# Shaping a nanobody against an Acinetobacter YARHG domain protein

The target is a YARHG domain-containing protein from Acinetobacter, or possibly one domain of it: MKLLVKCSVFGLLLAGLTSAYADDAKCKQLQDQKNLIYAAHGYCFKDPDAQKQYGADCHTKKPKFSDAESKRLAQIEDSQKSLNCPKKD

The binder is a nanobody (VHH) that starts as: QVQLQESGGGLVQAGGSLRLSCAASGYTVSNSRIGWYRQAPGKEREFVAAILRRGITYYADSVKGRFTISRDNAKNTVYLQMNSLKPEDTAVYYCAAHGSGVGSWEAYWGQGTQVTVSS

Structure prediction before any mutation:
Amino acid sequence: MKLLVKCSVFGLLLAGLTSAYADDAKCKQLQDQKNLIYAAHGYCFKDPDAQKQYGADCHTKKPKFSDAESKRLAQIEDSQKSLNCPKKD
Amino acid sequence: QVQLQESGGGLVQAGGSLRLSCAASGYTVSNSRIGWYRQAPGKEREFVAAILRRGITYYADSVKGRFTISRDNAKNTVYLQMNSLKPEDTAVYYCAAHGSGVGSWEAYWGQGTQVTVSS
């Protein structure tokens, strides 16, 4: 019997990982969405990973967001709070 | 010193297209952020679009799907292709680069180029 059968069974066991692992992935997705909006406005990140991703070329710590962007950011932040996501700046 | 020069503005009928250019000197656009902003009379300057390092782009909701930002590294120039223009797009358009030095909160702005969209 081919090794592919064992990989399928093993894959099913991995697919049973906890909802806490899914929450970690969602927290990262939410942070990535937020960071893109801030970076587009030239925000000066404190977080070293964001600094490495977007570079040193920044010009504000107080970007001005549209009403639509502010609403979107508030929704992202509410979701982060509900999932108890790590705070990043 | 950083200098930015916008060009390509003009008068156009609704539904028309324009391409704006932002030529930079003293600032390398190939791996840097450039943002486009606009200001209509009596209104605050508002964000339009940005191109980030590695070519990541972001658009304000009001222009998404109609405007495209791009860059030409050989010419050290960023473009804003504006399609399906509306009277609401009438404004002076500015490009902006980051301010000088670490911790600077000042941006470098071009002189602006007028875009007028007639109905």

Residues are numbered sequentially along each chain, not by an antibody scheme. Every structure and binding outcome here comes from computation, and none from experiment.

The site on the target combines helical residues (L36, I37, A39 to H41, K52 to Y54, E69 and R72) with loop residues (G42, C44 and G55 to K61). The nanobody's CDR2 and nearby framework mainly face the helices, CDR3 lies along the loops, and CDR1 reaches both. Each variant is made from the current lead and compared with it, beginning with the starting design.

## 1. What does G99Y do in CDR3?

The binder's G99 only grazes target C58. With tyrosine here, predicted binding is far weaker, and the mutation is dropped. The ring gains no real contact, the nanobody shifts, and its H98 stops resting against target D57. The loop may need glycine's small size or backbone freedom.

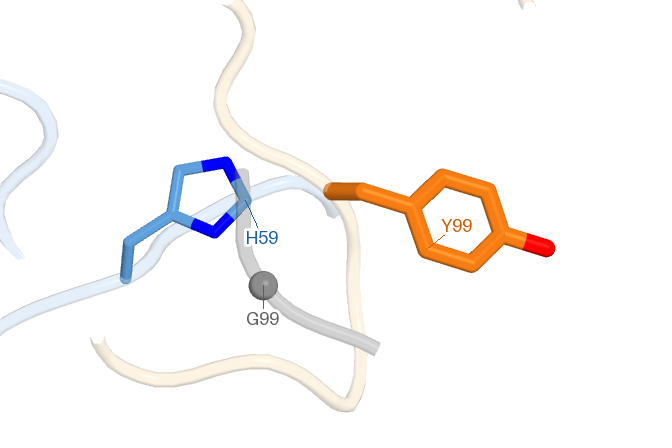
G99Y near target H59, with the old residue in gray, the new one in orange and the target in blue. These views use one predicted model apiece and draw its polar contacts as dashes; the text counts only contacts that most of the models share.

## 2. How does A50F affect the fit?

A50, in the binder's CDR2, sits against target A40. Phenylalanine makes predicted binding much weaker, so alanine stays. The variant cannot be placed reliably on the target. Two alanines meeting suggests a close fit, probably with no room for a ring.

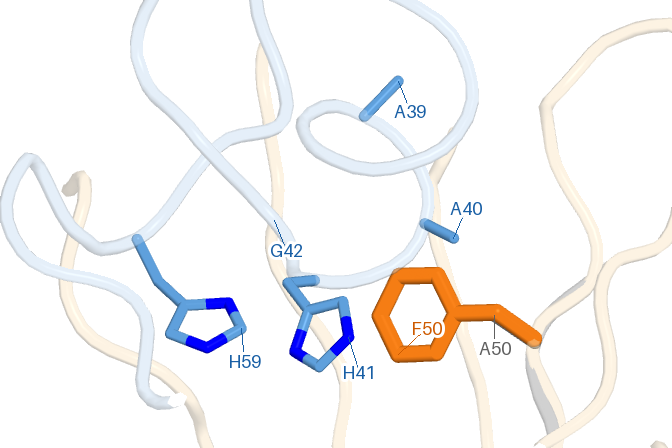
A50F laid onto the earlier design's pose, with target A39, A40, H41, G42 and H59.

## 3. What comes of I56W in CDR2?

The binder's I56 lightly brushes target L36 and Y54. Predicted binding is far weaker with tryptophan, and the variant is set aside. The new ring does lie against target L36, Q53 and Y54, but binder L52 loses its contact with target A40. Bulk at the edge may disturb more valuable packing near the centre.

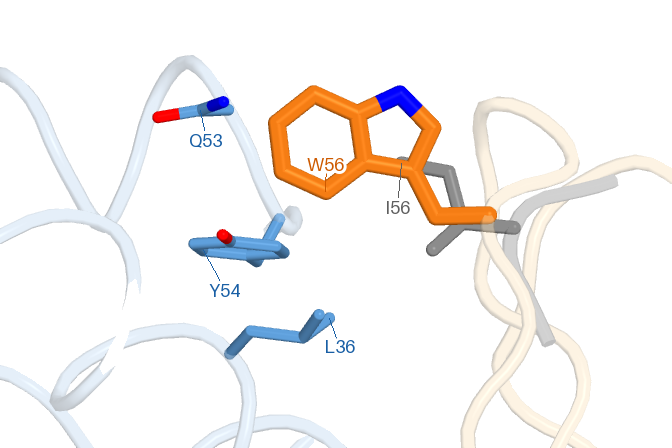
I56W with target L36, Q53 and Y54.

## 4. What happens when R33H is paired with L52I?

R33, in the binder's CDR1, hydrogen-bonds to the backbone of target A40, rests on target G42, and bonds through its own backbone to target D57. L52, in CDR2, covers target A39, A40 and Y54. The pair gives much weaker predicted binding and is not kept. No dependable bound arrangement emerges. Histidine may lack arginine's reach, and isoleucine's earlier branch may fit poorly, but the two effects cannot be separated.

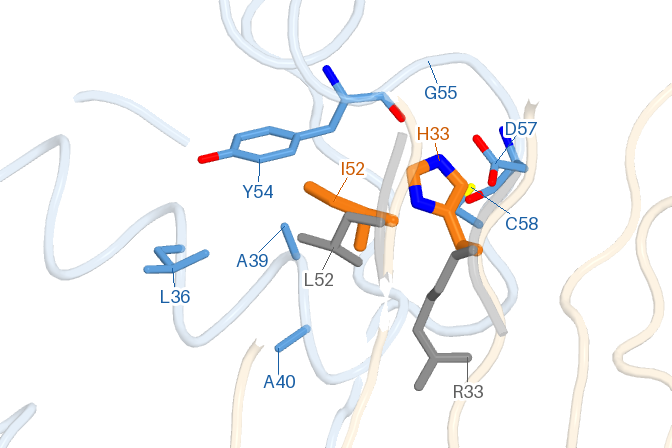
R33H and L52I laid onto the earlier design's pose, with target residues including A39, A40, Y54 and D57.

## 5. What does R33L do by itself?

Leucine replaces the binder arginine that contacts target A40, G42 and D57. Predicted binding becomes far weaker, so R33 remains. The nanobody's position on the target is now uncertain. Leucine's side chain cannot donate a hydrogen bond, which suggests that arginine's link to the backbone of target A40 is an anchor.

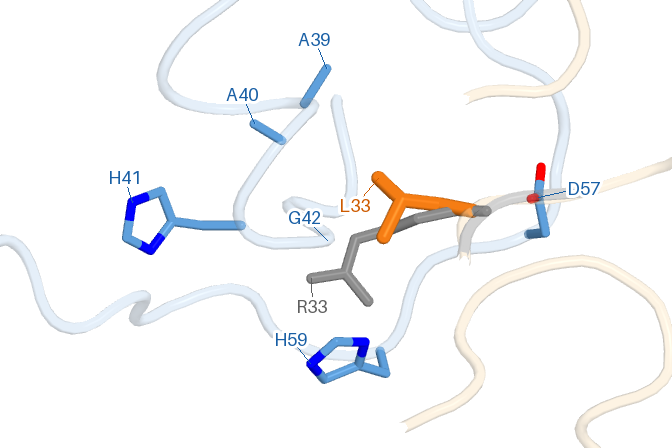
R33L laid onto the earlier design's pose, with target A39 to G42, D57 and H59.

## 6. How does R33L fare alongside G99A?

The binder again gives up the arginine bonded to target A40, while its G99, which skims target C58, gains a methyl group. Compared with the current lead, predicted binding is far weaker, and neither mutation is retained. There is no trustworthy placement to inspect. R33L causes a large loss alone, so this says little about G99A except that it offers no rescue.

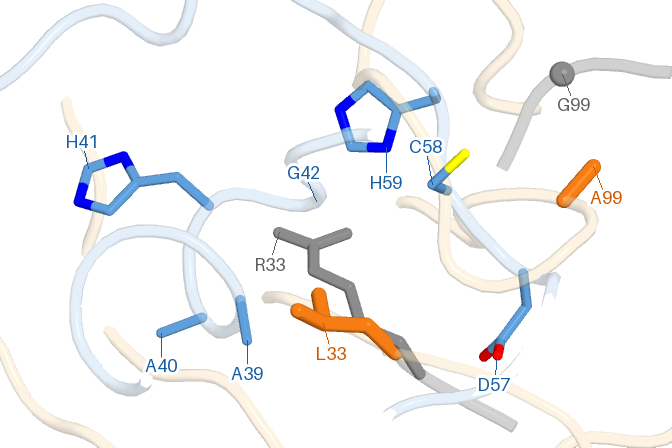
R33L and G99A laid onto the earlier design's pose, with target residues including A40, G42, D57 and C58.

## 7. What follows from A97Q at the base of CDR3?

The binder's A97 has only a glancing contact with target H59. Glutamine leaves predicted binding much weaker and is discarded. It finds no consistent partner on the target, and the contacts do not explain so large a loss. One possibility is that a longer side chain unsettles the base of the loop.

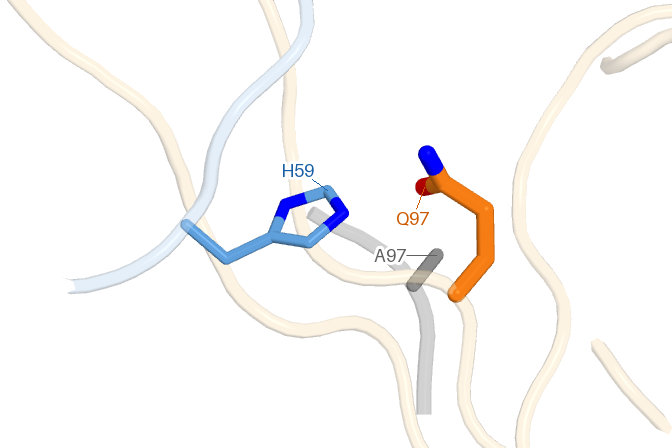
A97Q with target H59.

## 8. How does the interface respond to S32D?

S32, in the binder's CDR1, is just within reach of target D57. Predicted binding is about the same with aspartate, and the starting design remains the current lead. The mutation puts two negative charges close together. That this costs so little suggests a peripheral position, perhaps one where water screens the repulsion.

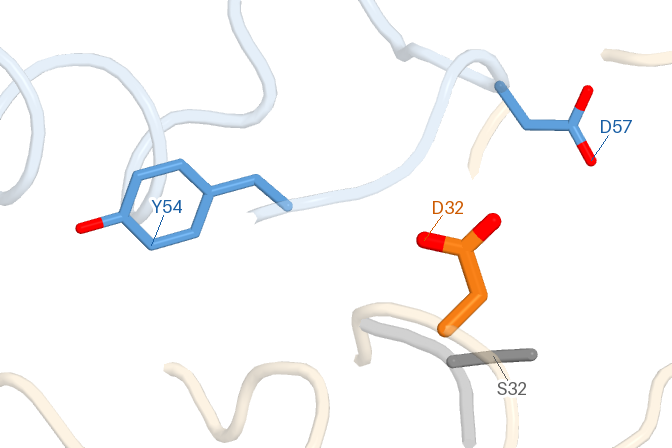
S32D with target Y54 and D57.

## 9. What do Y58N and W105V do together?

Y58, in the binder's CDR2, lies across target L36, I37, A40 and E69 and hydrogen-bonds to target E69 and R72. W105, in CDR3, leans on target C44, T60 and K61. Shrinking both makes predicted binding far weaker, so the current lead stands. The model cannot settle on how this variant docks. Lost aromatic surface is a plausible cause, though neither mutation can be singled out.

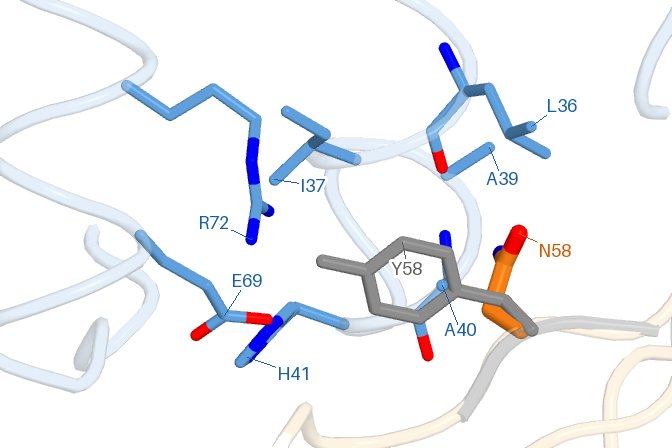
Y58N laid onto the earlier design's pose, with target residues including L36, I37, A40, E69 and R72.

## 10. What is the effect of S32K with E106K?

Both binder positions are on the fringe, with S32 in CDR1 grazing target D57 and E106 in CDR3 grazing target H59. Predicted binding is stronger with the two lysines, and this variant becomes the current lead.

The lysines themselves make only faint contact, K32 with target D57 and K106 with target C58. Elsewhere, binder W109 now meets target H59, and binder W105 gains target C58 while keeping C44. The added positive charge may suit the area around target D57, or CDR3 may settle differently. Neither mutation is tested alone, so the credit belongs to the pair.

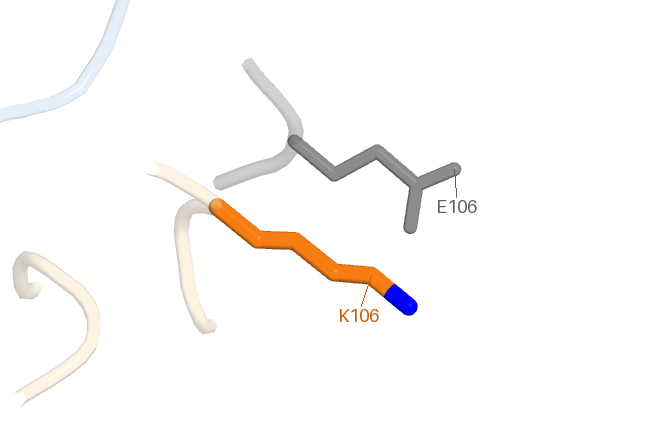
E106K, with no target residue near enough to be drawn.

## 11. How do R33K and Y58W fare as a pair?

In the current lead, R33 bonds to the backbone of target A40 and rests against target H41 and G42. The binder's Y58 still spans the target patch around I37 and bonds to target E69 and R72. Predicted binding is far weaker after the swaps, and both are dropped. The bound geometry is too uncertain to read. Keeping a positive charge and an aromatic ring is apparently not enough, so exact shape probably matters at one or both positions.

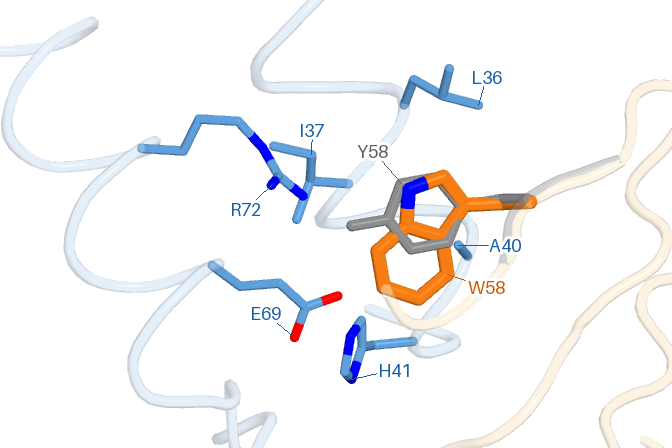
Y58W laid onto the earlier design's pose, with target L36, I37, A40, H41, E69 and R72.

## 12. What does R33S change?

A short polar side chain replaces the binder arginine that reaches target A40, H41 and G42. The result is much weaker predicted binding, and serine is not adopted. The nanobody docks differently, with its S33 merely brushing target Q53. As with leucine, the likely problem is the loss of a long hydrogen-bond donor that can reach the target backbone.

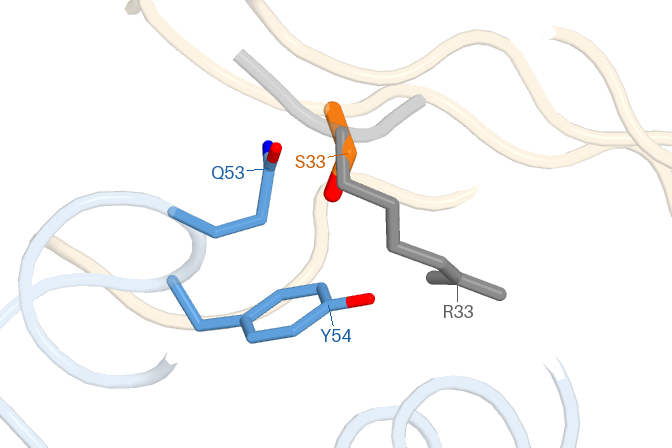
R33S with the earlier binder laid onto the new pose, beside target Q53 and Y54.

## 13. What happens with L52H and Y58F?

The binder's L52 sits on target A39, A40 and Y54, while its Y58 hydrogen-bonds to target E69 and R72. Predicted binding comes out far weaker, leaving the current lead in place. No reliable docking is found. Histidine brings polarity to a hydrophobic patch, and phenylalanine lacks tyrosine's hydrogen-bonding hydroxyl, so either or both could be responsible.

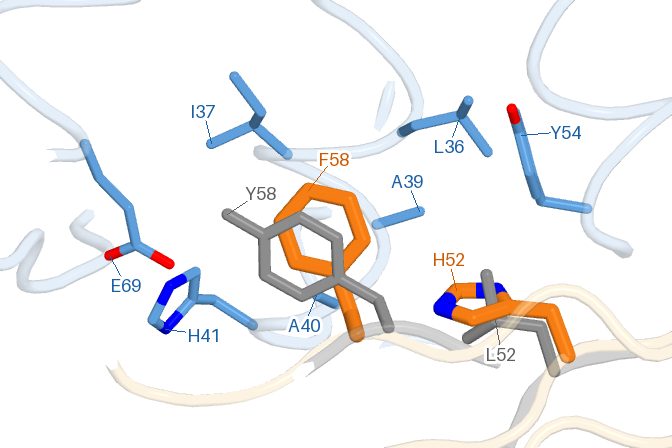
L52H and Y58F with target residues including L36, A39, A40, Y54 and E69.

## 14. What results from combining Y58W and G99A?

The binder's Y58 contacts target L36, I37, A40, E69 and R72, and its G99 skims target D57 and C58. Together the mutations make predicted binding much weaker, and neither is carried forward.

Binder W58 still covers target L36, I37 and A40 and bonds to E69, but the bond to target R72 is gone. Binder A99 has no lasting contact, and target H59 meets binder W105 in place of W109. The missing bond or a rearranged CDR3 could account for the loss.

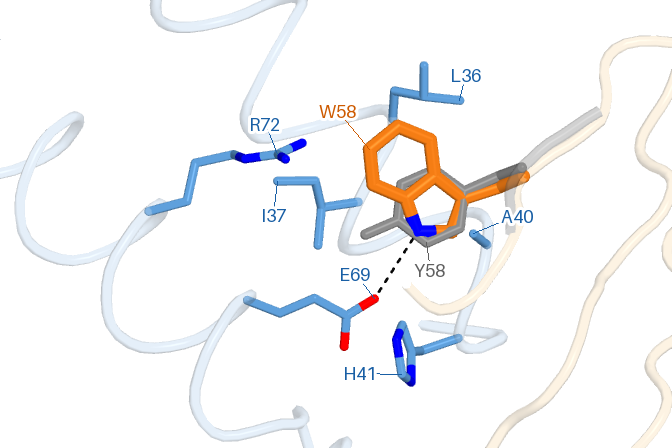
Y58W with target L36, I37, A40, H41, E69 and R72.

## 15. What does W105F do in CDR3?

In the current lead, W105 rests against target C44 and C58. With phenylalanine, predicted binding is essentially unchanged, and the lead keeps its tryptophan. The smaller ring contacts target C44 and K61, which suggests that tryptophan's full bulk is not needed here.

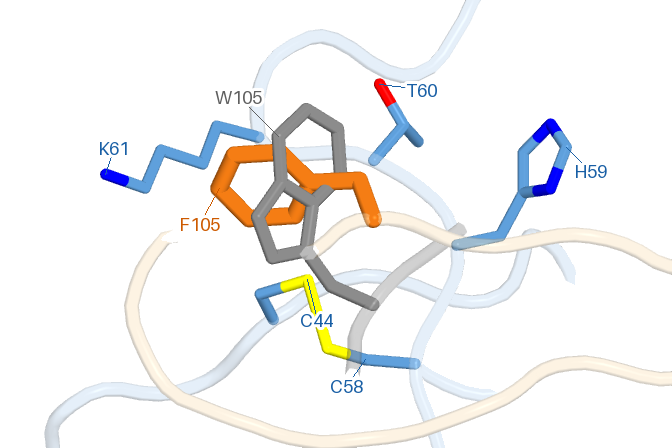
W105F with target C44, C58, H59, T60 and K61.

## 16. How does W105E affect the same spot?

Glutamate replaces the binder tryptophan lying against target C44 and C58. Predicted binding grows stronger, and the variant takes over as the current lead. Binder E105 nestles against target T60 and K61, hydrogen-bonding to T60 and to the backbone of K61. Since a different ring makes little difference, this stretch of the target seems better served by a hydrogen-bond acceptor than by aromatic surface.

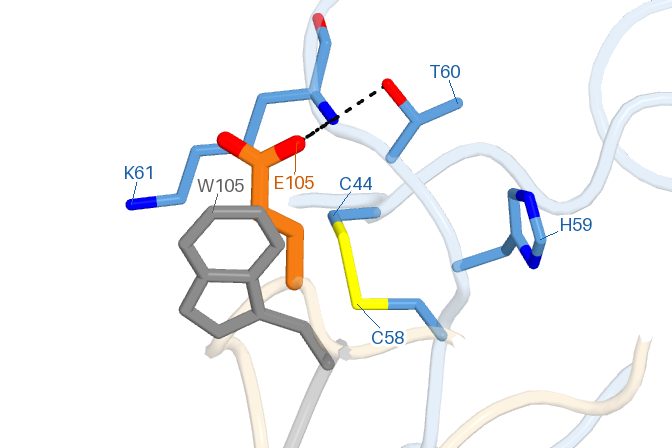
W105E with target C44, C58, H59, T60 and K61.

## Which design ranks highest?

The best of the series carries S32K, E106K and W105E. Its predicted binding is far stronger than the starting design's, and its interface is modelled with confidence.

Its sequence is: QVQLQESGGGLVQAGGSLRLSCAASGYTVSNKRIGWYRQAPGKEREFVAAILRRGITYYADSVKGRFTISRDNAKNTVYLQMNSLKPEDTAVYYCAAHGSGVGSEKAYWGQGTQVTVSS

Several unmutated binder residues also have contacts absent at the start. Framework E44 forms a salt bridge with target K64, and R54 in CDR2 bonds to the backbone of target Q53. In CDR3, the backbones of G101 and G103 bond to target D57 and A56 respectively, while V102 rests on target A56.

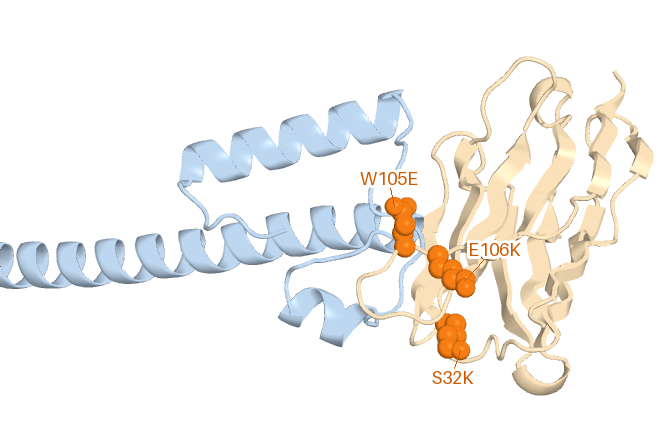
The whole final complex, with the target in pale blue, the binder in pale orange and the side chains from S32K, W105E and E106K as orange spheres.

## What does this target want from a binder?

The predictions favor a close fit around target A40. On the binder, that means arginine at 33 to reach the target backbone, a small alanine at 50, and hydrophobic packing from F47 and L52. Binder Y58 adds a ring and hydrogen bonds to target E69 and R72, and binder D61 forms a salt bridge with that same arginine. The binder's L52 and Y58 look worth keeping, although they are only ever changed alongside other mutations.

Along the target loop from A56 to K61, the binder's H98, A107 and W109 gather around target H59. Here the predictions favor glutamate at binder position 105 to accept hydrogen bonds, with lysines at 32 and 106 taken as a pair.

They disfavor replacing binder R33 or putting bulky side chains at binder positions 50, 56, 97 and 99, even where the added bulk touches more of the target.